User: The target is a CinA C-terminal domain-containing protein: MLDVPAALIAQMGSVSEEVAGAMATGALGSSNAHVAVSTTGIAGPTGAVPGKPVGTVCFGWANADTVHTERLVFSGDRRAVREQTVIHALQGLLRFIN

The starting nanobody, numbered sequentially along its chain, is: QVQLQESGGGLVQAGGSLRLSCAVSGSFDAILIVDWYRQAPGKQRELVASLTSDGTTNYADSVKGRFTITRDNAKNTVYLQMNSLKPEDTAVYYCHAVAMFEGGAIIYLSYWGQGTQVTVSS

The predicted pose of the binder on its target:
Amino acid sequence: MLDVPAALIAQMGSVSEEVAGAMATGALGSSNAHVAVSTTGIAGPTGAVPGKPVGTVCFGWANADTVHTERLVFSGDRRAVREQTVIHALQGLLRFIN
Amino acid sequence: QVQLQESGGGLVQAGGSLRLSCAVSGSFDAILIVDWYRQAPGKQRELVASLTSDGTTNYADSVKGRFTITRDNAKNTVYLQMNSLKPEDTAVYYCHAVAMFEGGAIIYLSYWGQGTQVTVSS
Repeated sequence: MLDVPAALIAQMGSVSEEVAGAMATGALGSSNAHVAVSTTGIAGPTGAVPGKPVGTVCFGWANADTVHTERLVFSGDRRAVREQTVIHALQGLLRFIN
Repeated sequence: QVQLQESGGGLVQAGGSLRLSCAVSGSFDAILIVDWYRQAPGKQRELVASLTSDGTTNYADSVKGRFTITRDNAKNTVYLQMNSLKPEDTAVYYCHAVAMFEGGAIIYLSYWGQGTQVTVSS
């Protein structure tokens, strides 16, 4: 669907800036949208892996010209992580909609 | 794919009213934001009004008290009611929307309509 290479996921994990960037680029390329944002993360209560605690979220923002990625670790429970993720994704999206 | 269709623009005398519509169609899991922007000739596109899915609205200072953004959830349509129109409101008005798609990851996509002309004569 988003054309993210399986090898990238295997190498970097599904929660990674590299996969988030690839997902945003793929979503933009397969749609008539002007800006794409992807999020992939570990909202909890489980799912942490070495180096990626619960609360880890990776973002990709893409438009026709650029891709920007970011990794953050949010505090709080699953609900709080999800809420912070949506807010951050949309705030970043607004910087990309010219 | 998501499509935005604006309607309701036209020519109106100062002091008059128009209602713009933005119909949202296509395939999506949710629409998180619908905004109206406007662009006058030679000017940058500016935000006019914003409506988020939780019902929160925001307005540019230049239109507060005169413009109202509302939503009809059953029709997936957002309206901009424009009252007490001024020649300075003359612009192309664009609908903008952010749609959400859920899967293994969450994707947000931003879409623009083609615009509708509003002309306010003095």

Model: Every outcome here is computed from the interface of a predicted structure, and nothing is measured.

User: What happens on changing the binder's tyrosine 108 to arginine, in CDR3?

Model: The mutant ranks far worse. Tyr108 pairs its backbone with the target's Val37 and rests against Val37, Ala89 and Leu90. With arginine, no reliable binding arrangement emerges, plausibly because this hydrophobic patch cannot accommodate a charge.

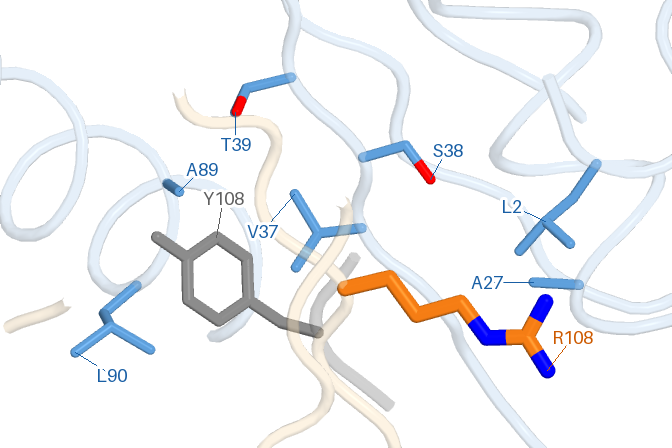
Tyrosine 108 to arginine, with the old side chain gray, the new one orange, and target residues including Val37, Ala89 and Leu90 blue. Dashes in these pictures mark polar contacts in a single prediction; some don't hold up in repeat predictions, and the text doesn't count them.

User: And tyrosine 108 to leucine?

Model: This ranks better and becomes the template, the design that further changes build on. Leu108 keeps tyrosine's contacts. Elsewhere, binder Val98 reaches target Leu90, Glu102 forms a salt bridge with target Arg82, and Ile106 adds a hydrogen bond to target Thr39, although Ala105 leaves target Met23. The smaller side chain may let CDR3 settle closer.

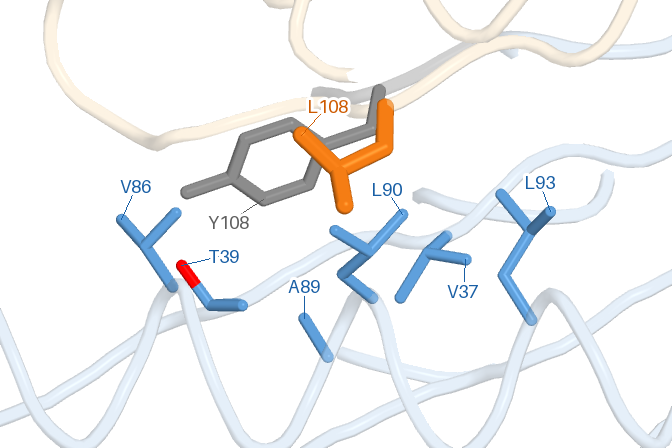
Tyrosine 108 to leucine, with target Val37, Ala89 and Leu90.

User: What about isoleucine 107 to methionine, next door?

Model: It ranks about the same, so the template stays. Met107 keeps isoleucine's contacts with target Leu2 and Ser38 and adds Met23 and Val37, but the extra reach brings no clear benefit.

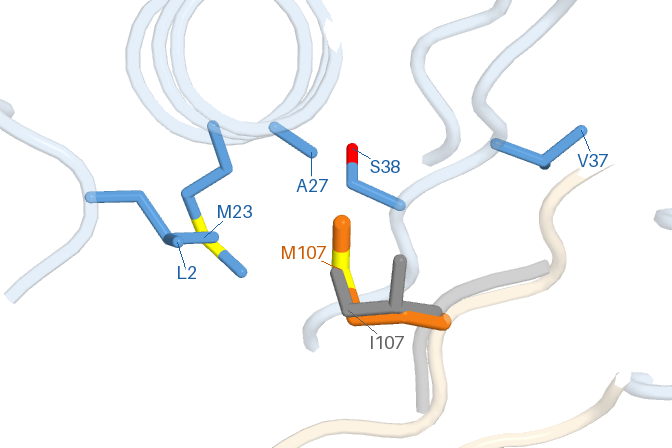
Isoleucine 107 to methionine, with target Leu2, Met23, Val37 and Ser38.

User: How does valine 98 to tyrosine, also in CDR3, fare?

Model: By the model, it is far less likely to bind. Val98 sits against Leu90 and Leu93 on a target helix, whereas the mutant cannot be placed with confidence. The ring is probably too large for that space.

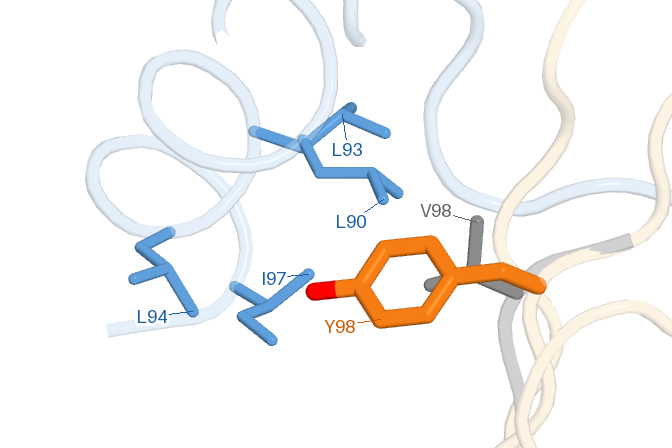
Valine 98 to tyrosine, with target Leu90, Leu93, Leu94 and Ile97.

User: What about leucine 108 to tryptophan?

Model: That ranks far worse. Leucine fits against target Val37, Ala89 and Leu90, while tryptophan yields no dependable complex. Since leucine also outranks tyrosine, the site seems to have a size limit.

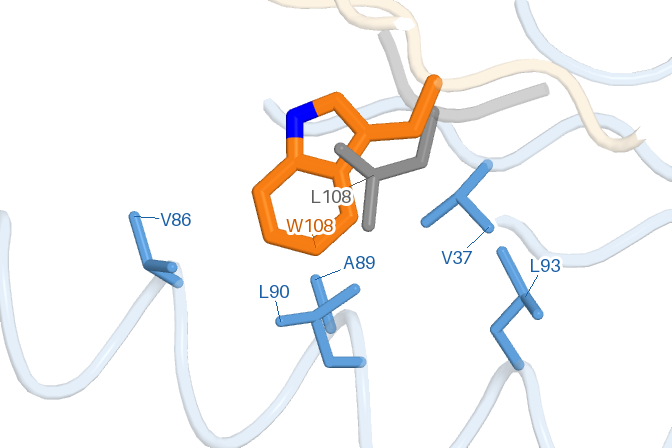
Leucine 108 to tryptophan, with target Val37, Ala89 and Leu90.

User: Suppose isoleucine 107 to glutamate comes with serine 110 to glycine, both in CDR3?

Model: The ranking is essentially unchanged, and neither change is kept. Glu107 loses target Leu2 but hydrogen-bonds to Ser38. Gly110 gives up serine's packing against target Val35 and Leu93, yet preserves the backbone bonds to His34 and Val35. Binder His96 also gains a bond to target His34, so gains and losses may cancel.

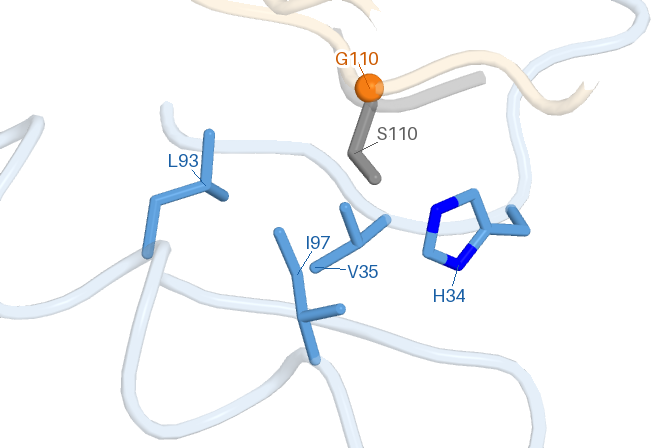
Serine 110 to glycine, with target His34, Val35 and Leu93.

User: And valine 98 to phenylalanine with leucine 109 to methionine, in the same loop?

Model: The pair ranks far worse. In the template, Val98 meets target Leu90 and Leu93, and Leu109 meets target Ala33 and Ala36. The mutant has no trustworthy placement. Crowding at 98 would echo the tyrosine result, but neither change is isolated.

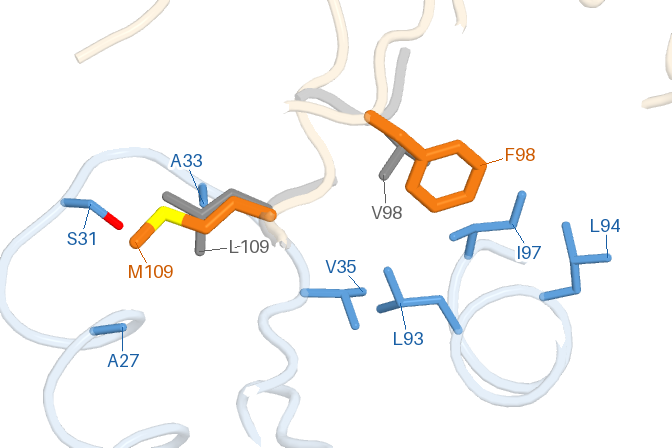
Valine 98 to phenylalanine and leucine 109 to methionine, with target Ala33, Val35 and Leu93.

User: What does isoleucine 106 to phenylalanine do in CDR3?

Model: It ranks worse. Ile106 hydrogen-bonds through its backbone to target Thr39 and lies against Arg82 and Val86. Phe106 bonds to target Gly41 instead and touches Ala43, Arg82 and Thr85, suggesting that the ring draws this stretch off its strand pairing.

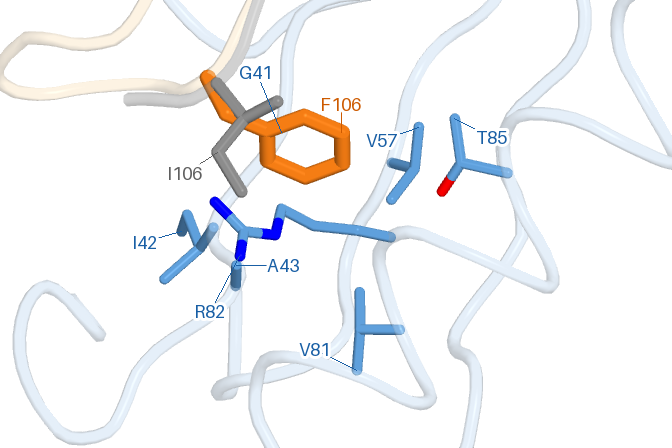
Isoleucine 106 to phenylalanine, with the old binder overlaid on the new pose beside target Gly41, Ala43, Arg82 and Thr85.

User: And isoleucine 106 to lysine?

Model: The model makes this mutant less likely to bind. The bonds to target Thr39 survive, but the packing against Arg82 and Val86 goes. Lysine's positive charge now sits near that arginine and probably repels it.

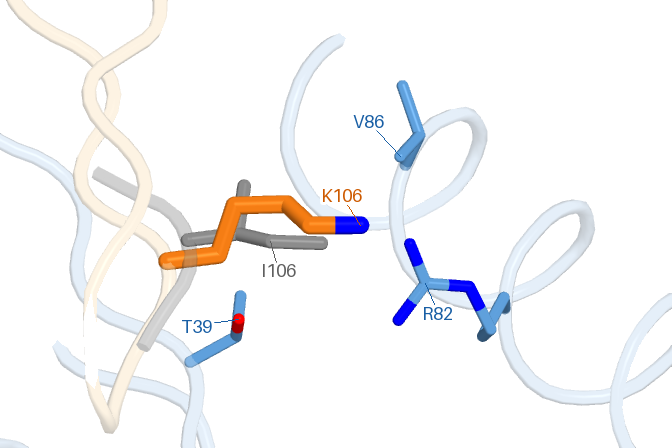
Isoleucine 106 to lysine, with target Thr39, Arg82 and Val86.

User: What about serine 110 to proline with tyrosine 111 to glycine, in CDR3?

Model: Together they rank far worse, with no convincing complex predicted. Ser110 normally pairs with the backbone of target His34 and Val35, while Tyr111 covers target Asn32 and Ala33. Proline lacks a backbone hydrogen to donate and glycine removes the ring, so either could be responsible.

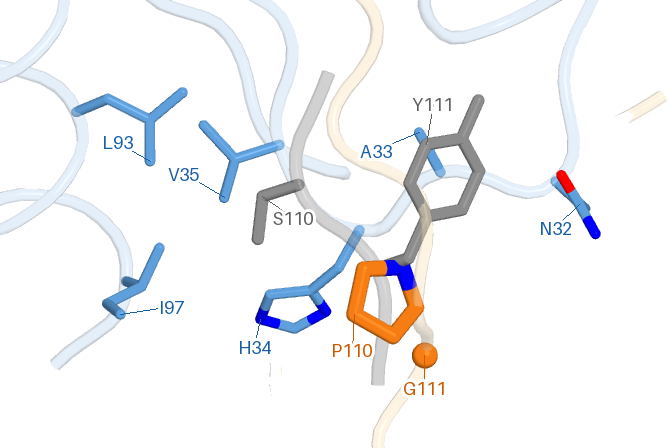
Serine 110 to proline and tyrosine 111 to glycine, overlaid on the template's pose beside target Asn32, Ala33, His34 and Val35.

User: How about isoleucine 33 to leucine, in CDR1, with isoleucine 107 to methionine?

Model: This mutant ranks better, and both changes enter the template. Ile33 only grazes target Leu90 and Leu94, whereas Leu33 settles against Leu94. Met107 again adds target Met23 and Val37. Because methionine alone makes little difference, the gain seems to need Leu33, either by itself or in combination.

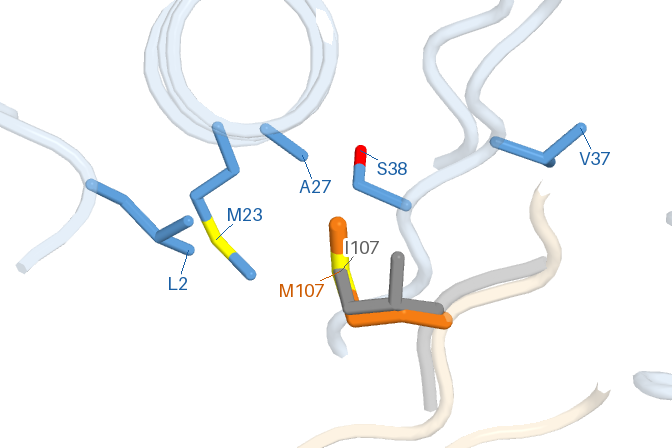
Isoleucine 107 to methionine, with target Leu2, Met23, Val37 and Ser38.

User: What follows from serine 110 to aspartate?

Model: It ranks worse. Asp110 still hydrogen-bonds to target His34 and Val35, but loses the backbone pairing with His34 and the contact with Leu93. The binder's Gln1 and Val2 also lose their bonds to target Asn32. A carboxylate may sit awkwardly against this strand.

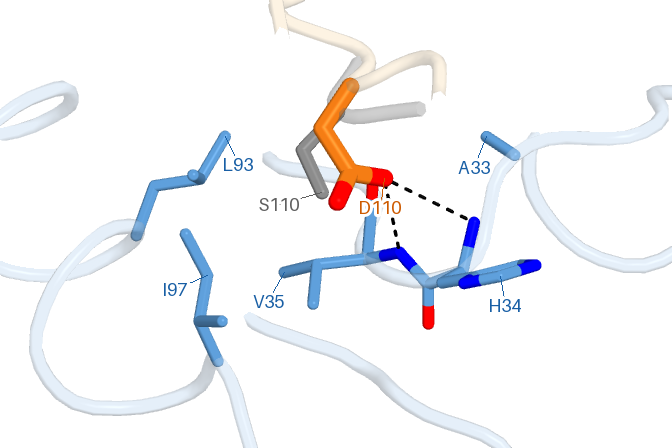
Serine 110 to aspartate, with target His34, Val35 and Leu93.

User: And leucine 32 to tyrosine, in CDR1, with methionine 107 to glycine?

Model: Binding is predicted to be far less likely. Leu32 only brushes target Val86 and Leu90, and Tyr32 makes fuller contact with Val86. Gly107, however, loses all of methionine's packing and just skims target Thr39, and the binder shifts position. The missing side chain is a plausible cause, though the two changes cannot be separated.

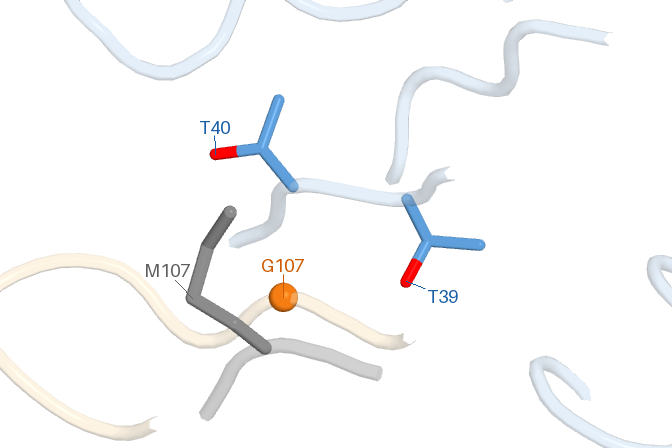
Methionine 107 to glycine, with the old binder overlaid on the new pose beside target Thr39 and Thr40.

User: What about serine 110 to glutamate?

Model: This ranks far worse. Glu110 hydrogen-bonds to target Val35 and touches Ile97, but both of serine's backbone-to-backbone bonds disappear, as do the bonds from binder Gln1 and Val2 to target Asn32. The longer acid appears to disrupt strand pairing more than aspartate does.

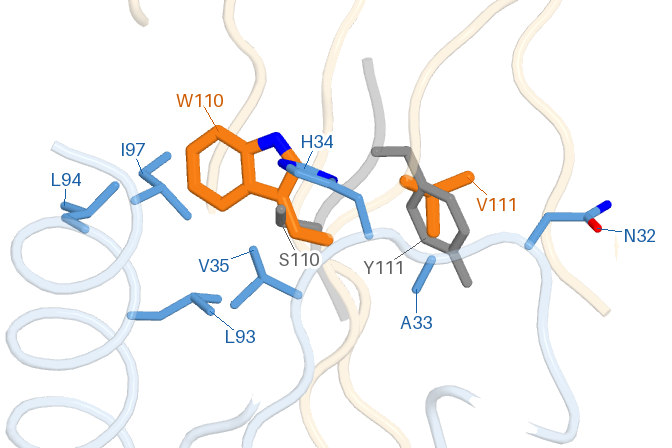
Serine 110 to tryptophan and tyrosine 111 to valine, with target Asn32, His34, Val35 and Leu93.User: What about serine 110 to tryptophan with tyrosine 111 to valine, on that same template?

Model: The pair ranks far worse, and no reliable arrangement is predicted. Tryptophan may not fit where serine meets target Val35 and Leu93, and valine may not replace tyrosine against target Asn32 and Ala33. Neither change is isolated, though serine 110 to glutamate shows that altering this position alone can be costly.

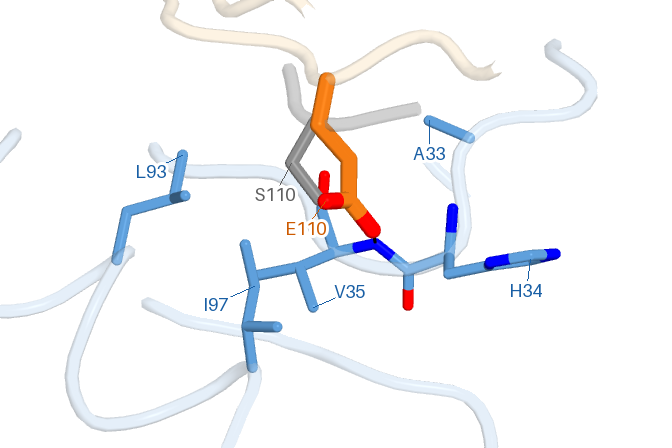
Serine 110 to glutamate, with target His34, Val35 and Ile97.

User: How does leucine 108 to glycine fare?

Model: It is far less likely to bind, by the model. The backbone bond to target Val37 remains, but the packing against Val37, Ala89 and Leu90 vanishes, and binder Met100 leaves target Val86. Backbone pairing apparently cannot make up for leaving that patch unfilled.

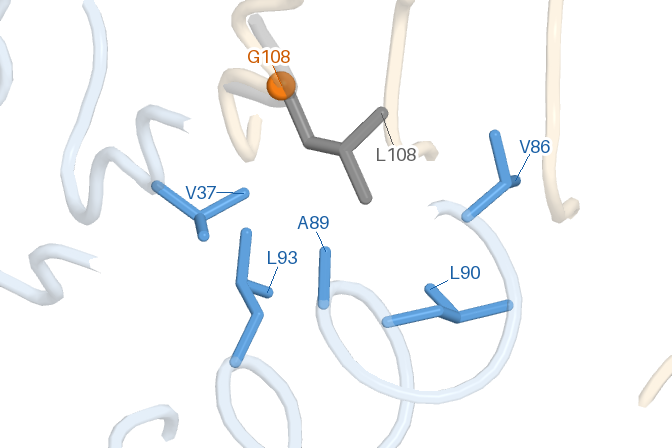
Leucine 108 to glycine, with target Val37, Ala89 and Leu90.

User: And leucine 33 to tryptophan?

Model: The mutant ranks far worse. Trp33 keeps leucine's contact with target Leu94 and adds Leu90, so the contacts do not explain the drop.

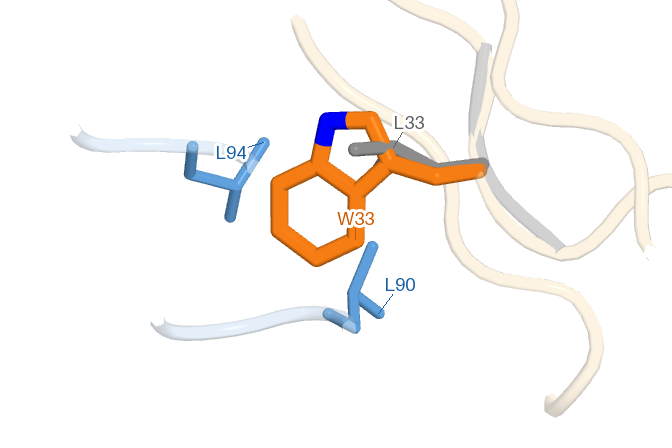
Leucine 33 to tryptophan, with target Leu90 and Leu94.

User: What about histidine 96 to tyrosine, at the base of CDR3?

Model: It ranks better and becomes the template. His96 touches only target Ile97. Tyr96 keeps that contact, reaches target Leu93 and His34, and hydrogen-bonds to His34, as the binder's framework Trp112 now does too. The longer ring with its hydroxyl seems suited to a spot that is partly hydrophobic and partly polar.

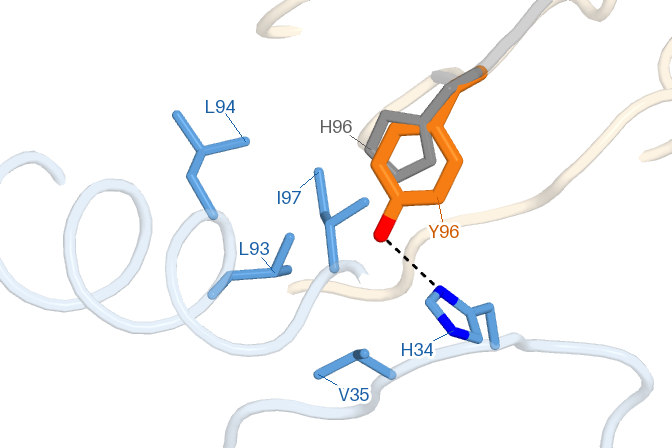
Histidine 96 to tyrosine, with target His34, Leu93 and Ile97.

User: Which design is best overall?

Model: It combines isoleucine 33 to leucine, histidine 96 to tyrosine, isoleucine 107 to methionine and tyrosine 108 to leucine. It ranks far better than the start, and its interface is predicted with confidence.

Its sequence is: QVQLQESGGGLVQAGGSLRLSCAVSGSFDAILLVDWYRQAPGKQRELVASLTSDGTTNYADSVKGRFTITRDNAKNTVYLQMNSLKPEDTAVYYCYAVAMFEGGAIMLLSYWGQGTQVTVSS

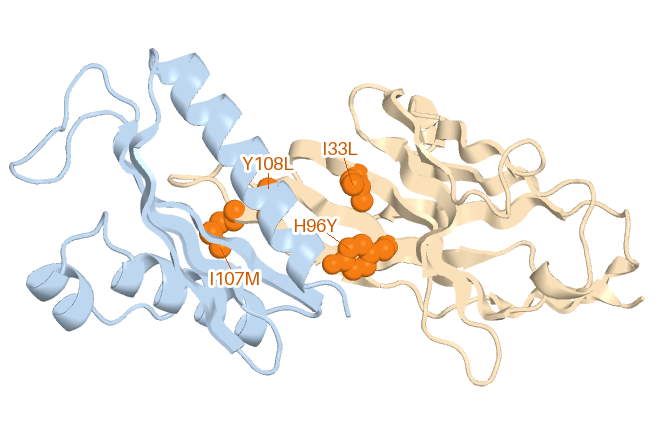
The whole final complex, with the target pale blue, the binder pale orange and the side chains that differ from the start as orange spheres.

User: What does this target want from a binder?

Model: The predictions favor a CDR3 that runs alongside the target's strand, with binder positions 106, 108 and 110 pairing their backbones to target Thr39, Val37, Val35 and His34. Among the side chains tried, isoleucine suits 106, a medium-sized hydrophobic leucine suits 108, and a small, uncharged residue such as serine suits 110. Position 107 is more tolerant, taking isoleucine or methionine.

Against the target's helix and nearby Ile97, they favor compact aliphatic residues, the binder's Leu33 and Val98, plus Tyr96, which also bonds to target His34. Binder Glu102 supplies a complementary charge for target Arg82.

They disfavor aromatic rings at binder positions 98 and 106, tryptophan at 33 or 108, arginine or glycine at 108, lysine at 106 and acids at 110. Proline or tryptophan at 110 and glycine at 107 also look risky, though each appears only alongside another change.